Biochemist: The target is 50S ribosomal protein L17 from Candidatus Niyogibacteria: MRHRKKGRKFGRVRKTRKAFLKSVLRSFVERGKIETTLARAKTVGSLAEKLVTKAKKGGLSKRREIMFWLTPSQTSKILEISQAFKNRRGGYTRITRTRRREHDKAEMAILEFVK

The starting antibody Fv, numbered sequentially along each chain, is: VH: EVQLQESGPSLVKPSQTLSLTCSVTGDYELFRSYSWIRKFPGNKLEYMGYISYSGNANYHPSLKSRISITRDTSKNQYYLQLNSVTTEDTATYYCARYPPVYWGQGTSVTVSS VL: DIVLTQSPATLSVTPGDSVSLSCRASQSLMGFLHWYQQKSHESPRLLIKYVSELASGIPSRFSGSGSGTDFTLSINSVETEDFGMYFCQQIIELLSTFGGGTKLEIK

Folding the sequences together gives this model.
Amino acid sequence: MRHRKKGRKFGRVRKTRKAFLKSVLRSFVERGKIETTLARAKTVGSLAEKLVTKAKKGGLSKRREIMFWLTPSQTSKILEISQAFKNRRGGYTRITRTRRREHDKAEMAILEFVK
Amino acid sequence: EVQLQESGPSLVKPSQTLSLTCSVTGDYELFRSYSWIRKFPGNKLEYMGYISYSGNANYHPSLKSRISITRDTSKNQYYLQLNSVTTEDTATYYCARYPPVYWGQGTSVTVSS
Amino acid sequence: DIVLTQSPATLSVTPGDSVSLSCRASQSLMGFLHWYQQKSHESPRLLIKYVSELASGIPSRFSGSGSGTDFTLSINSVETEDFGMYFCQQIIELLSTFGGGTKLEIK
């Protein structure tokens, strides 16, 4: 829970972070598996699982909520992905720690949809 | 390159079950779903249903009482069964990668005595 | 069911003409519509994704437009290879539907 830090500027910094988060999430939905920092994997994984839950519920309202994050083609993809989890309640993604990135020592992980 | 090929009988008698096979090669996507679609004489297309990667099938309501879509993942084959056929089921049957991006050649099926 | 109505049913043109094919939906599709071409004795071919996005390998003379319930496929300067059937498909639902088709034929 790194979302509220003392001294963090709101506005432009928050908008830039949200745009970056959308980009990582979109890449994950398209590829089904990404390598990123552990912190990003946790955040994107949680968001992806929420989108799968919305896709399972269906309806135009949920479709609009998904499309806040995803393009039309990616929305179709998450709807397709959700059919694989029709009989499952949560736990749609998995995070596996891999290595530390050499230049900045960031803890890296693989985020993927479970099979 | 994803390739799909339909196979099965070209002639089926009324009241019998139509059984078709879709053989798939070259599809390496993680979440692969496949559809059955048919084209009637007169050029009308009907989306019959699909089967998801996990084996969950969904059918168009008009066919739900007599359609079954199944698979054998070890053979990478997808199957259509349509029970209690009539002459109105005469059509060209296609399998396709969902949503239809890749289509098979189609197989023509006539329902006749 | 979402009904897609294509018009005209048949469109007769001379090669070099520019044409527009209509698809109307019984309810808003939110941009979830595809266009297909099917020539005689061939399988359908995806032309346009999500109203206006050209599919891979499709010539730029094809374009799509529209929103809500009204959609148009345009062919700028029809070539002889373009004659055949054209279908729209709604993909807003996982169990989708197709339009009735427009036959593009030589005058």

Structural biologist: All structures and binding effects here are computed rather than measured, and may be mistaken.

Biochemist: The first mutant has isoleucine in place of HC Ser33, which hydrogen-bonds to target Glu80, and arginine in place of LC Phe32, which lies against target Arg63, Met67, Pro72 and Thr75. True or false: this favors binding.

Structural biologist: False; predicted binding is far worse, with no reliable pose. Isoleucine lacks serine's hydroxyl, and arginine brings positive charge near target Arg63. Either could be responsible.

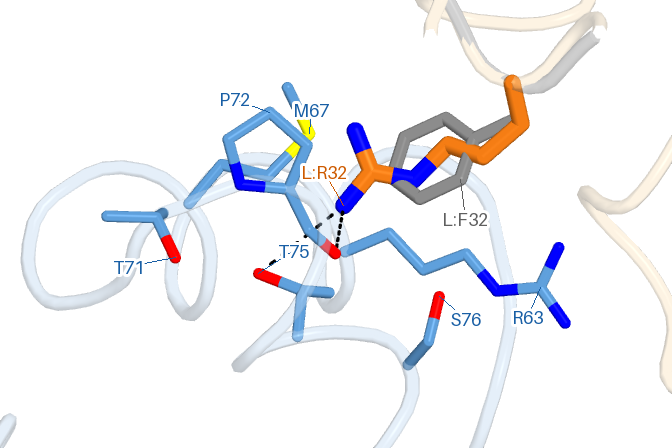
Arginine in place of LC Phe32 near target Arg63, Met67 and Pro72, with the old side chain gray, the new one orange and target residues blue. Throughout, dashed lines are the polar contacts of just the one model drawn; the text counts only contacts that most of the models share.

Biochemist: Take glycine in place of HC Ser54, which touches target Ala84, and arginine in place of LC Tyr50, which contacts target Pro72 and Ser73 and hydrogen-bonds to Ser76. Is affinity gained or lost?

Structural biologist: The prediction is a large loss, again without a trustworthy pose. Arginine may replace the ring poorly, though the changes aren't separated.

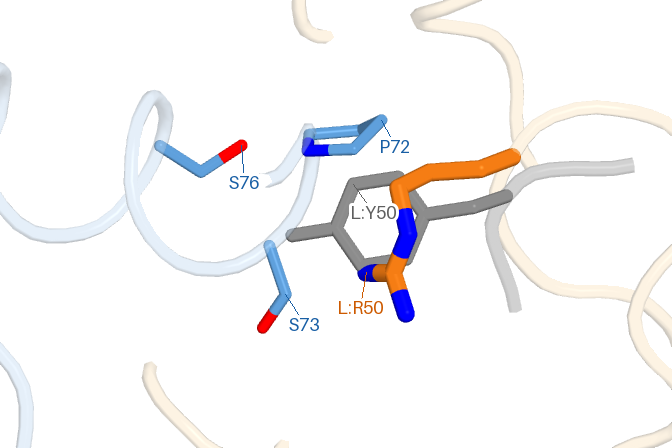
Arginine in place of LC Tyr50, with target Pro72, Ser73 and Ser76.

Biochemist: Pair that glycine in place of HC Ser54 with leucine in place of LC Met30, which rests on target Arg63 and Arg64. Would you expect a destabilised complex?

Structural biologist: No, it is likely stabilised, and this becomes the parent. The leucine adds target Leu60 and Met67, plausibly filling a hydrophobic patch, while the glycine only grazes Ala84. Since glycine is tolerated here, arginine probably caused the previous loss.

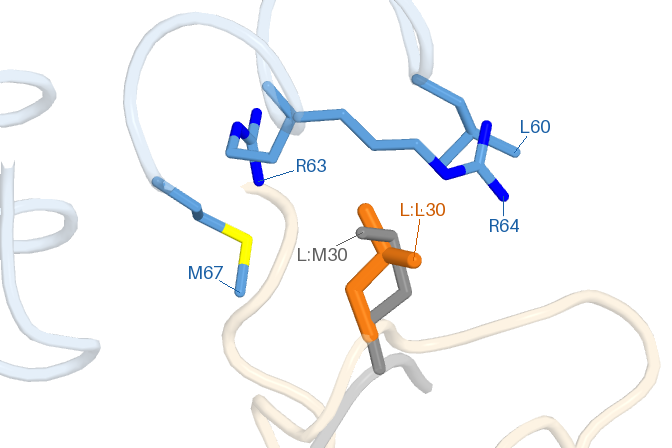
Leucine in place of LC Met30, with target Leu60, Arg63, Arg64 and Met67.

Biochemist: HC Phe31 sits against target Ile81, Ala84, Phe85 and Phe113, HC Ser33 bonds to Glu80, and LC Ile91 brushes Ser76. Any benefit from leucine, aspartate and valine in their respective places?

Structural biologist: None; they're a large predicted liability, leaving no credible pose. Aspartate could repel target Glu80, and leucine may underfill the hydrophobic patch.

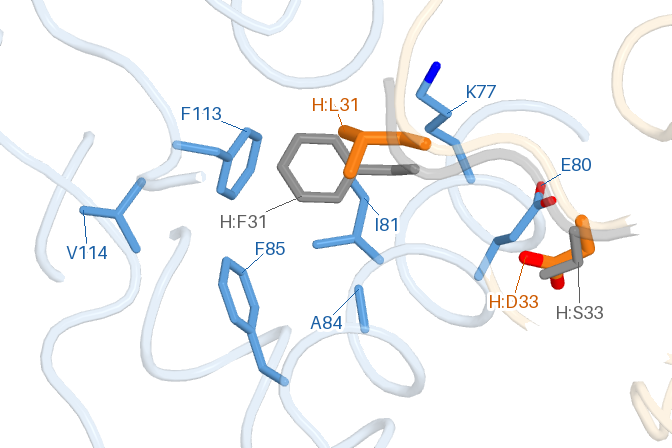
Leucine in place of HC Phe31 and aspartate in place of HC Ser33, laid onto the parent's pose near target Glu80, Ile81 and Phe113.

Biochemist: Does affinity drop with threonine in place of HC Ser33, at target Glu80, and isoleucine in place of LC Gly31, which has no steady contact?

Structural biologist: No, predicted affinity rises, and both changes carry forward. Threonine keeps the hydrogen bonds to target Glu80, and isoleucine reaches Met67 and Pro72. HC Phe31 also gains a backbone hydrogen bond to target Lys77, though HC Arg32 loses a salt bridge to Glu80. The added hydrophobic packing may explain the gain.

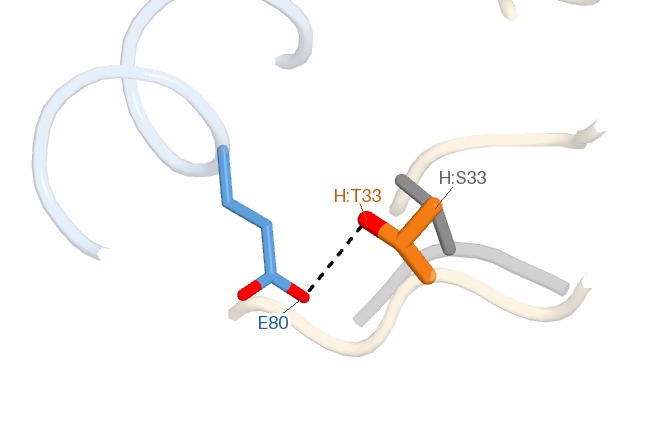
Threonine in place of HC Ser33, with target Glu80.

Biochemist: Next come aspartate in place of HC Val101, which makes no lasting contact, and methionine in place of LC Leu94, which lies on target Leu79, Glu80 and Gln83. Is my colleague right to expect poorer binding?

Structural biologist: No, predicted binding is comparable, so the parent stays. Methionine covers the same residues as leucine, and aspartate doesn't engage the target.

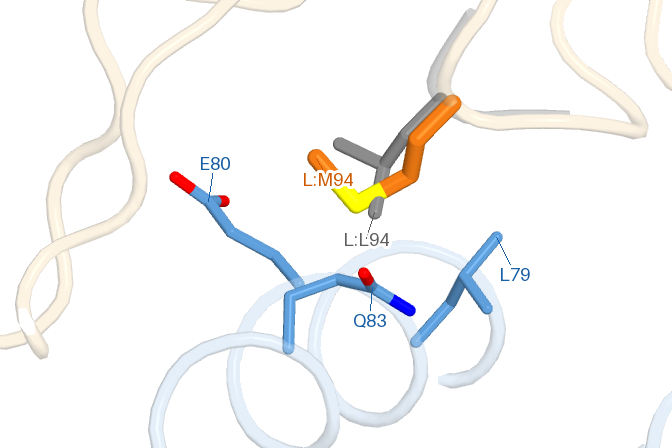
Methionine in place of LC Leu94, with target Leu79, Glu80 and Gln83.

Biochemist: True or false: binding benefits from threonine in place of LC Phe32, the ring against target Arg63, Met67, Pro72 and Thr75, plus histidine in place of LC Ile91, which skims Ser76.

Structural biologist: False; modelled binding weakens. Threonine retains only target Arg63, and the histidine's backbone hydrogen bond to that arginine apparently can't offset the lost packing.

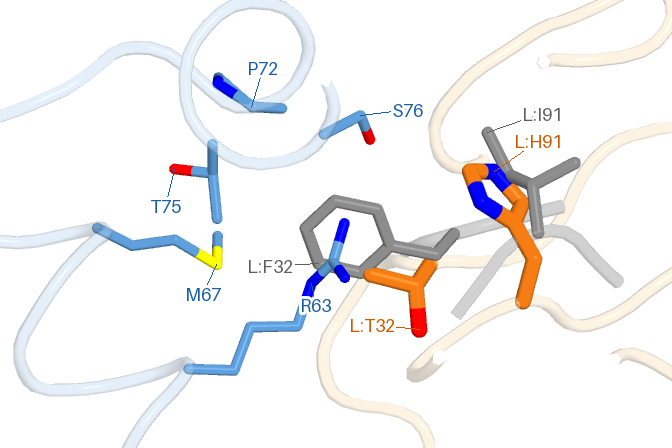
Threonine in place of LC Phe32 and histidine in place of LC Ile91, near target Arg63, Met67 and Ser76.

Biochemist: Consider leucine in place of HC Pro99, which has no steady contact, phenylalanine in place of LC Ile92, whose backbone bonds to target Arg63, and methionine in place of LC Leu94, on Leu79, Glu80 and Gln83. Does affinity rise or fall?

Structural biologist: It is predicted to rise, making this the parent. Leucine reaches target Ser76 and Lys77, while neighboring HC Tyr98 gains a hydrogen bond to the Ser76 backbone. Phenylalanine keeps the backbone bond and lies against target Leu60 and Arg63. Methionine's contacts match the old leucine's and it looked neutral earlier, so the other changes probably matter more.

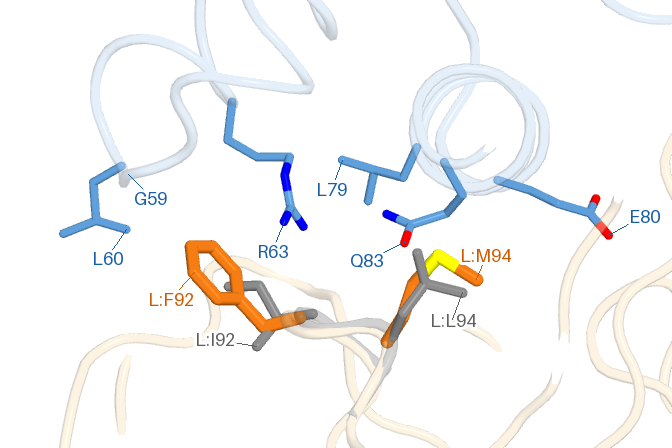
Methionine in place of LC Leu94 and phenylalanine in place of LC Ile92, with target Leu60, Arg63, Leu79 and Gln83.

Biochemist: What about phenylalanine in place of HC Tyr98, on target Ser76 and Glu80, tyrosine in place of HC Leu99, on Ser76 and Lys77, and tyrosine in place of LC Phe92, on Leu60 and Arg63? Would that destabilise the complex?

Structural biologist: No, stability likely stays the same. HC Phe98 loses contact, but HC Tyr99 covers target Ser76 and Glu80, and LC Tyr92 hydrogen-bonds to the Leu60 backbone. Gains and losses seem to cancel.

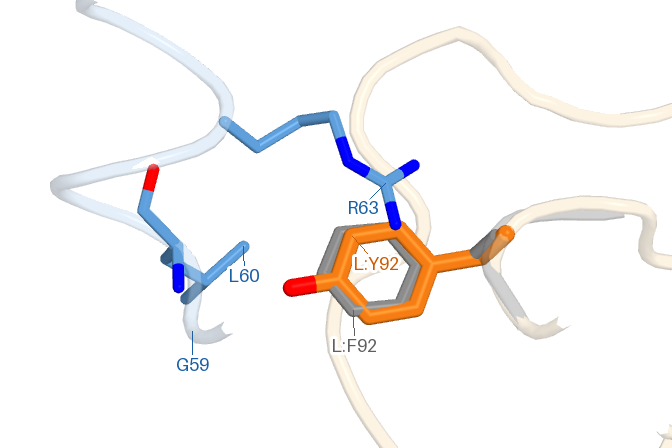
Tyrosine in place of LC Phe92, with target Gly59, Leu60 and Arg63.

Biochemist: Any benefit from threonine in place of HC Leu30, now without steady contact, and lysine in place of LC Ile31, against target Met67 and Pro72?

Structural biologist: No predicted benefit, and no harm. Lysine keeps target Pro72 but loses Met67, while threonine picks up Lys115, perhaps an even trade.

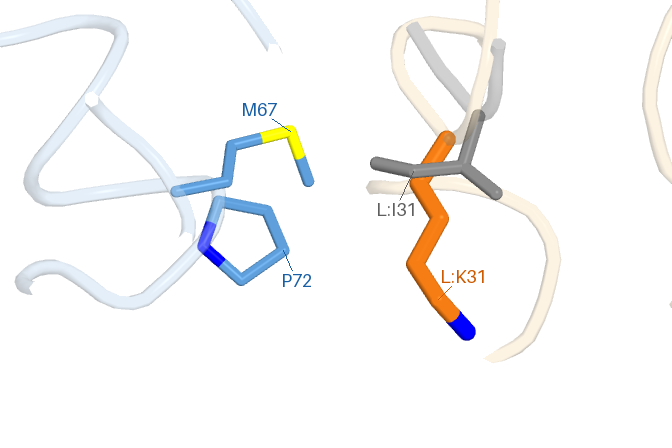
Lysine in place of LC Ile31, with target Met67 and Pro72.

Biochemist: HC Asn56 hydrogen-bonds to the backbone of target Gln83, LC Tyr50 bonds to Ser76, and LC Phe92 covers Leu60 and Arg63. Do arginine, histidine and leucine in their respective places reduce affinity?

Structural biologist: Yes, computed affinity decreases. Arginine merely brushes target Lys86 and Asn87, histidine loses the Ser76 bond, and leucine stops packing against Arg63, though its backbone bond remains. Any of these could contribute.

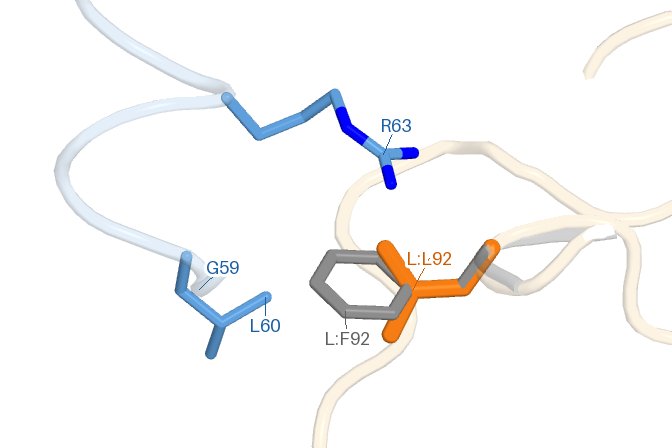
Leucine in place of LC Phe92, with target Gly59, Leu60 and Arg63.

Biochemist: My colleague expects weaker binding with histidine in place of HC Ser52, which touches target Gln83, and valine in place of LC Glu53, which grazes Pro72. Your opinion?

Structural biologist: Modelled binding is comparable. Histidine adds target Ala84 and a hydrogen bond to the Glu80 backbone, while valine makes no steady contact. HC Phe31 and Thr33 lose their backbone bonds to the target, possibly cancelling the gain.

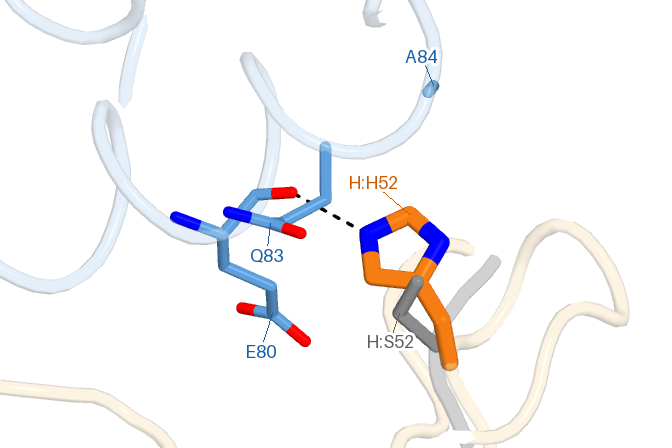
Histidine in place of HC Ser52, with target Glu80, Gln83 and Ala84.

Biochemist: Now take threonine in place of HC Asn56, bonded to target Gln83, tryptophan in place of HC Leu99, on Ser76 and Lys77, and leucine in place of LC Tyr50, bonded to Ser76. True or false: these favor binding.

Structural biologist: False; they are predicted to disfavor it. Both hydrogen bonds go, tryptophan trades target Lys77 for Ser73, and HC Tyr98 lets go of Ser76. Leucine still touches target Pro72 and Ser73, so a weakened hold on Ser76 is a plausible cause.

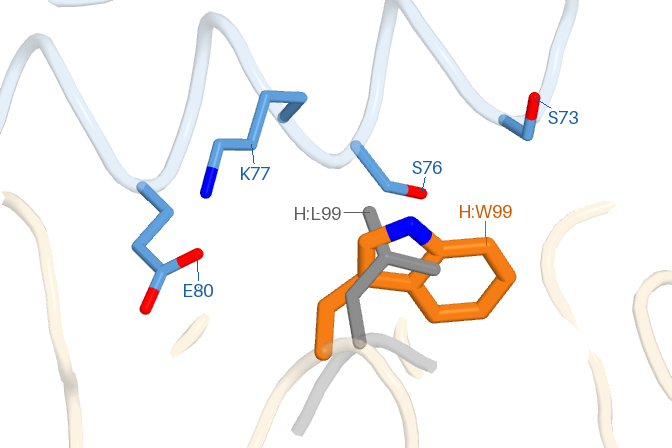
Tryptophan in place of HC Leu99, with target Ser73, Ser76, Lys77 and Glu80.

Biochemist: Is affinity gained or lost with aspartate in place of HC Asn58, at the fringe of target Gln83 and Lys86, and asparagine in place of HC Tyr98, on Ser76 and Glu80?

Structural biologist: Neither; predicted affinity is conserved. Aspartate has no steady contact, asparagine hardly reaches target Glu80, and HC Thr33 loses its bonds to that glutamate. The contacts don't explain this tolerance.

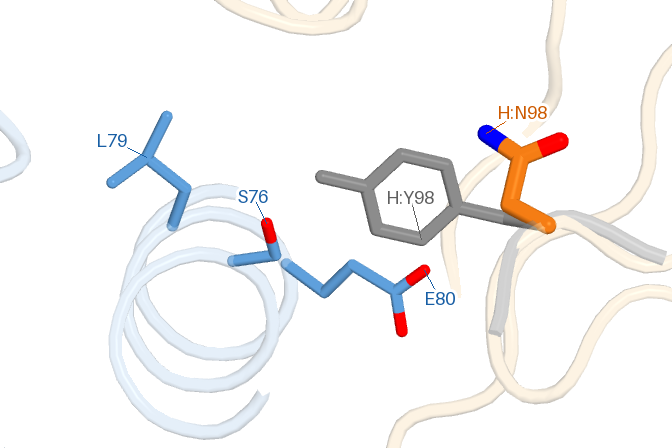
Asparagine in place of HC Tyr98, with target Ser76, Leu79 and Glu80.

Biochemist: Suppose arginine in place of HC Asn56, bonded to target Gln83, joins methionine in place of both LC Phe32, on Arg63, Met67, Pro72 and Thr75, and LC Glu53, near Pro72. Is the complex destabilised?

Structural biologist: No, its stability is likely unchanged. LC Met32 keeps target Met67 and Thr75, so a large hydrophobic residue may suffice there. LC Met53 makes no steady contact, and arginine again only skims the target. Its tolerance here suggests that the LC changes caused the earlier loss with this arginine.

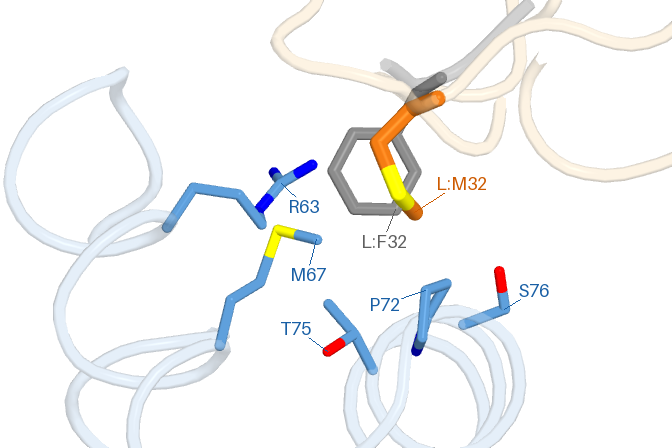
Methionine in place of LC Phe32, with target Arg63, Met67, Pro72 and Thr75.

Biochemist: Any benefit from alanine in place of HC Thr33, bonded to target Glu80, asparagine in place of HC Tyr98, on Ser76 and Glu80, and valine in place of LC Ile31, on Met67 and Pro72?

Structural biologist: Neither benefit nor harm is predicted. Asparagine loses contact and valine keeps only target Pro72. Alanine retains the backbone bond to Glu80, and HC Arg32 regains its salt bridge there. Small size may matter more than a hydroxyl at HC position 33.

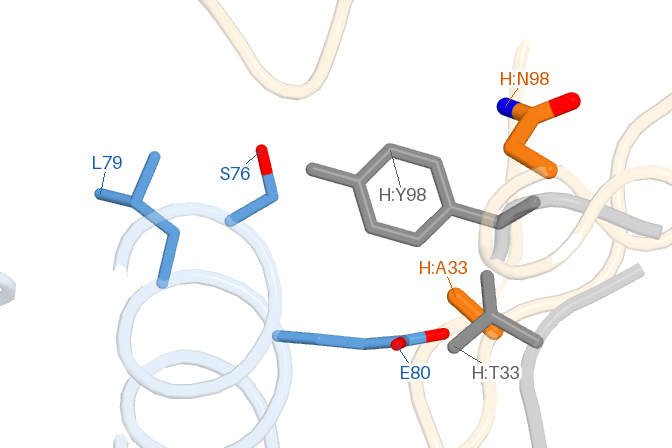
Alanine in place of HC Thr33 and asparagine in place of HC Tyr98, with target Ser76, Leu79 and Glu80.

Biochemist: HC Phe31 lies against target Ile81 and Phe113, HC Arg32 grazes Glu80, and LC Phe92 covers Leu60 and Arg63. Do tyrosine, serine and glutamate in their respective places lower affinity?

Structural biologist: Yes, predicted affinity falls. Tyrosine keeps the ring's contacts and adds target Gly32, and serine still grazes Glu80. Glutamate forms a salt bridge with target Arg63 but abandons Leu60. An exposed ion pair may not repay lost hydrophobic packing, though this change isn't isolated.

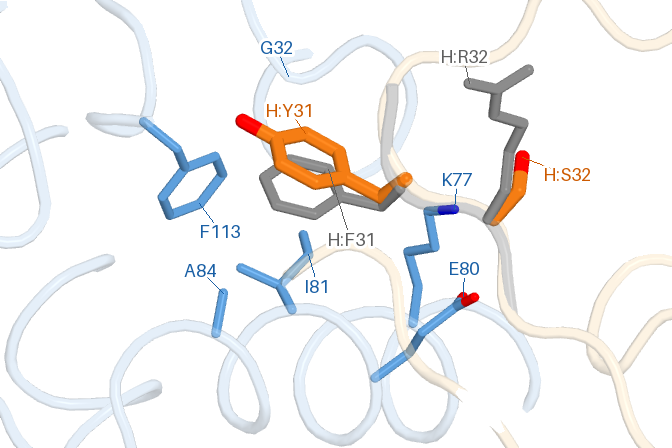
Tyrosine in place of HC Phe31 and serine in place of HC Arg32, with target Gly32, Glu80, Ile81 and Phe113.

Biochemist: My colleague thinks binding suffers with serine in place of HC Tyr50, which hydrogen-bonds to target Gln83, and lysine in place of HC Asn58, which brushes Gln83 and Lys86. Is that so?

Structural biologist: No, computed binding is comparable. Serine loses contact and lysine only skims target Gln83, suggesting that this edge contributes little.

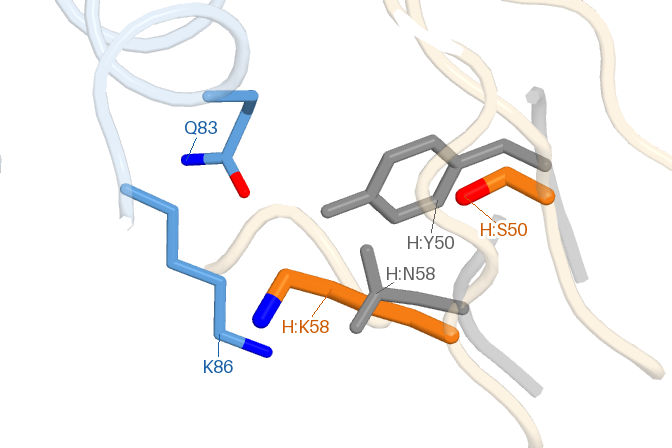
Serine in place of HC Tyr50 and lysine in place of HC Asn58, with target Gln83 and Lys86.

Biochemist: Which design comes out best overall?

Structural biologist: The eighth mutant, predicted to bind far better than the start. It carries HC Thr33, Gly54 and Leu99, and LC Leu30, Ile31, Phe92 and Met94.

Its sequence is: VH: EVQLQESGPSLVKPSQTLSLTCSVTGDYELFRTYSWIRKFPGNKLEYMGYISYGGNANYHPSLKSRISITRDTSKNQYYLQLNSVTTEDTATYYCARYLPVYWGQGTSVTVSS VL: DIVLTQSPATLSVTPGDSVSLSCRASQSLLIFLHWYQQKSHESPRLLIKYVSELASGIPSRFSGSGSGTDFTLSINSVETEDFGMYFCQQIFEMLSTFGGGTKLEIK

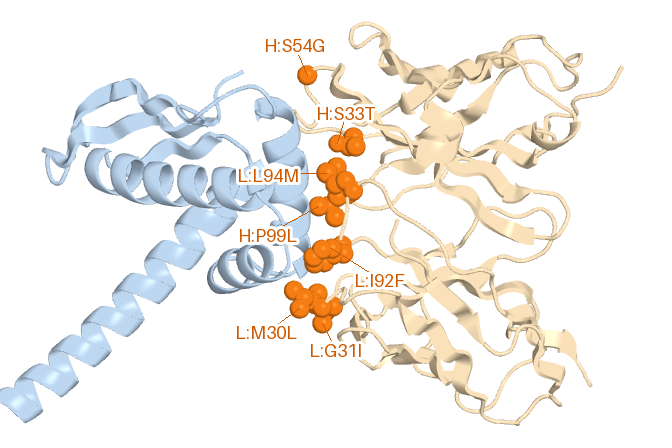
The final complex, with the target pale blue, the binder pale orange and side chains that differ from the start as orange spheres.

Biochemist: So what does this target want from a binder?

Structural biologist: The predictions favor hydrophobic coverage of its helical surface around Leu60, Arg63, Met67 and Pro72. That means leucine at LC 30, a large nonpolar side chain at LC 32 and an aromatic at LC 92, with isoleucine helpful but replaceable at LC 31. They favor keeping LC Tyr50 bonded to target Ser76, since every mutant replacing it fares worse. HC 31 suits an aromatic against target Ile81 and Phe113, HC 33 a small neutral residue at Glu80, and HC 99 leucine or tyrosine at Ser76. HC Tyr98 and the contacts around target Gln83 look more forgiving.

Since the changes come in groups, the warnings are inferences. The predictions argue against arginine or threonine at LC 32, isoleucine or aspartate at HC 33, and trading the ring at LC 92 for a salt bridge.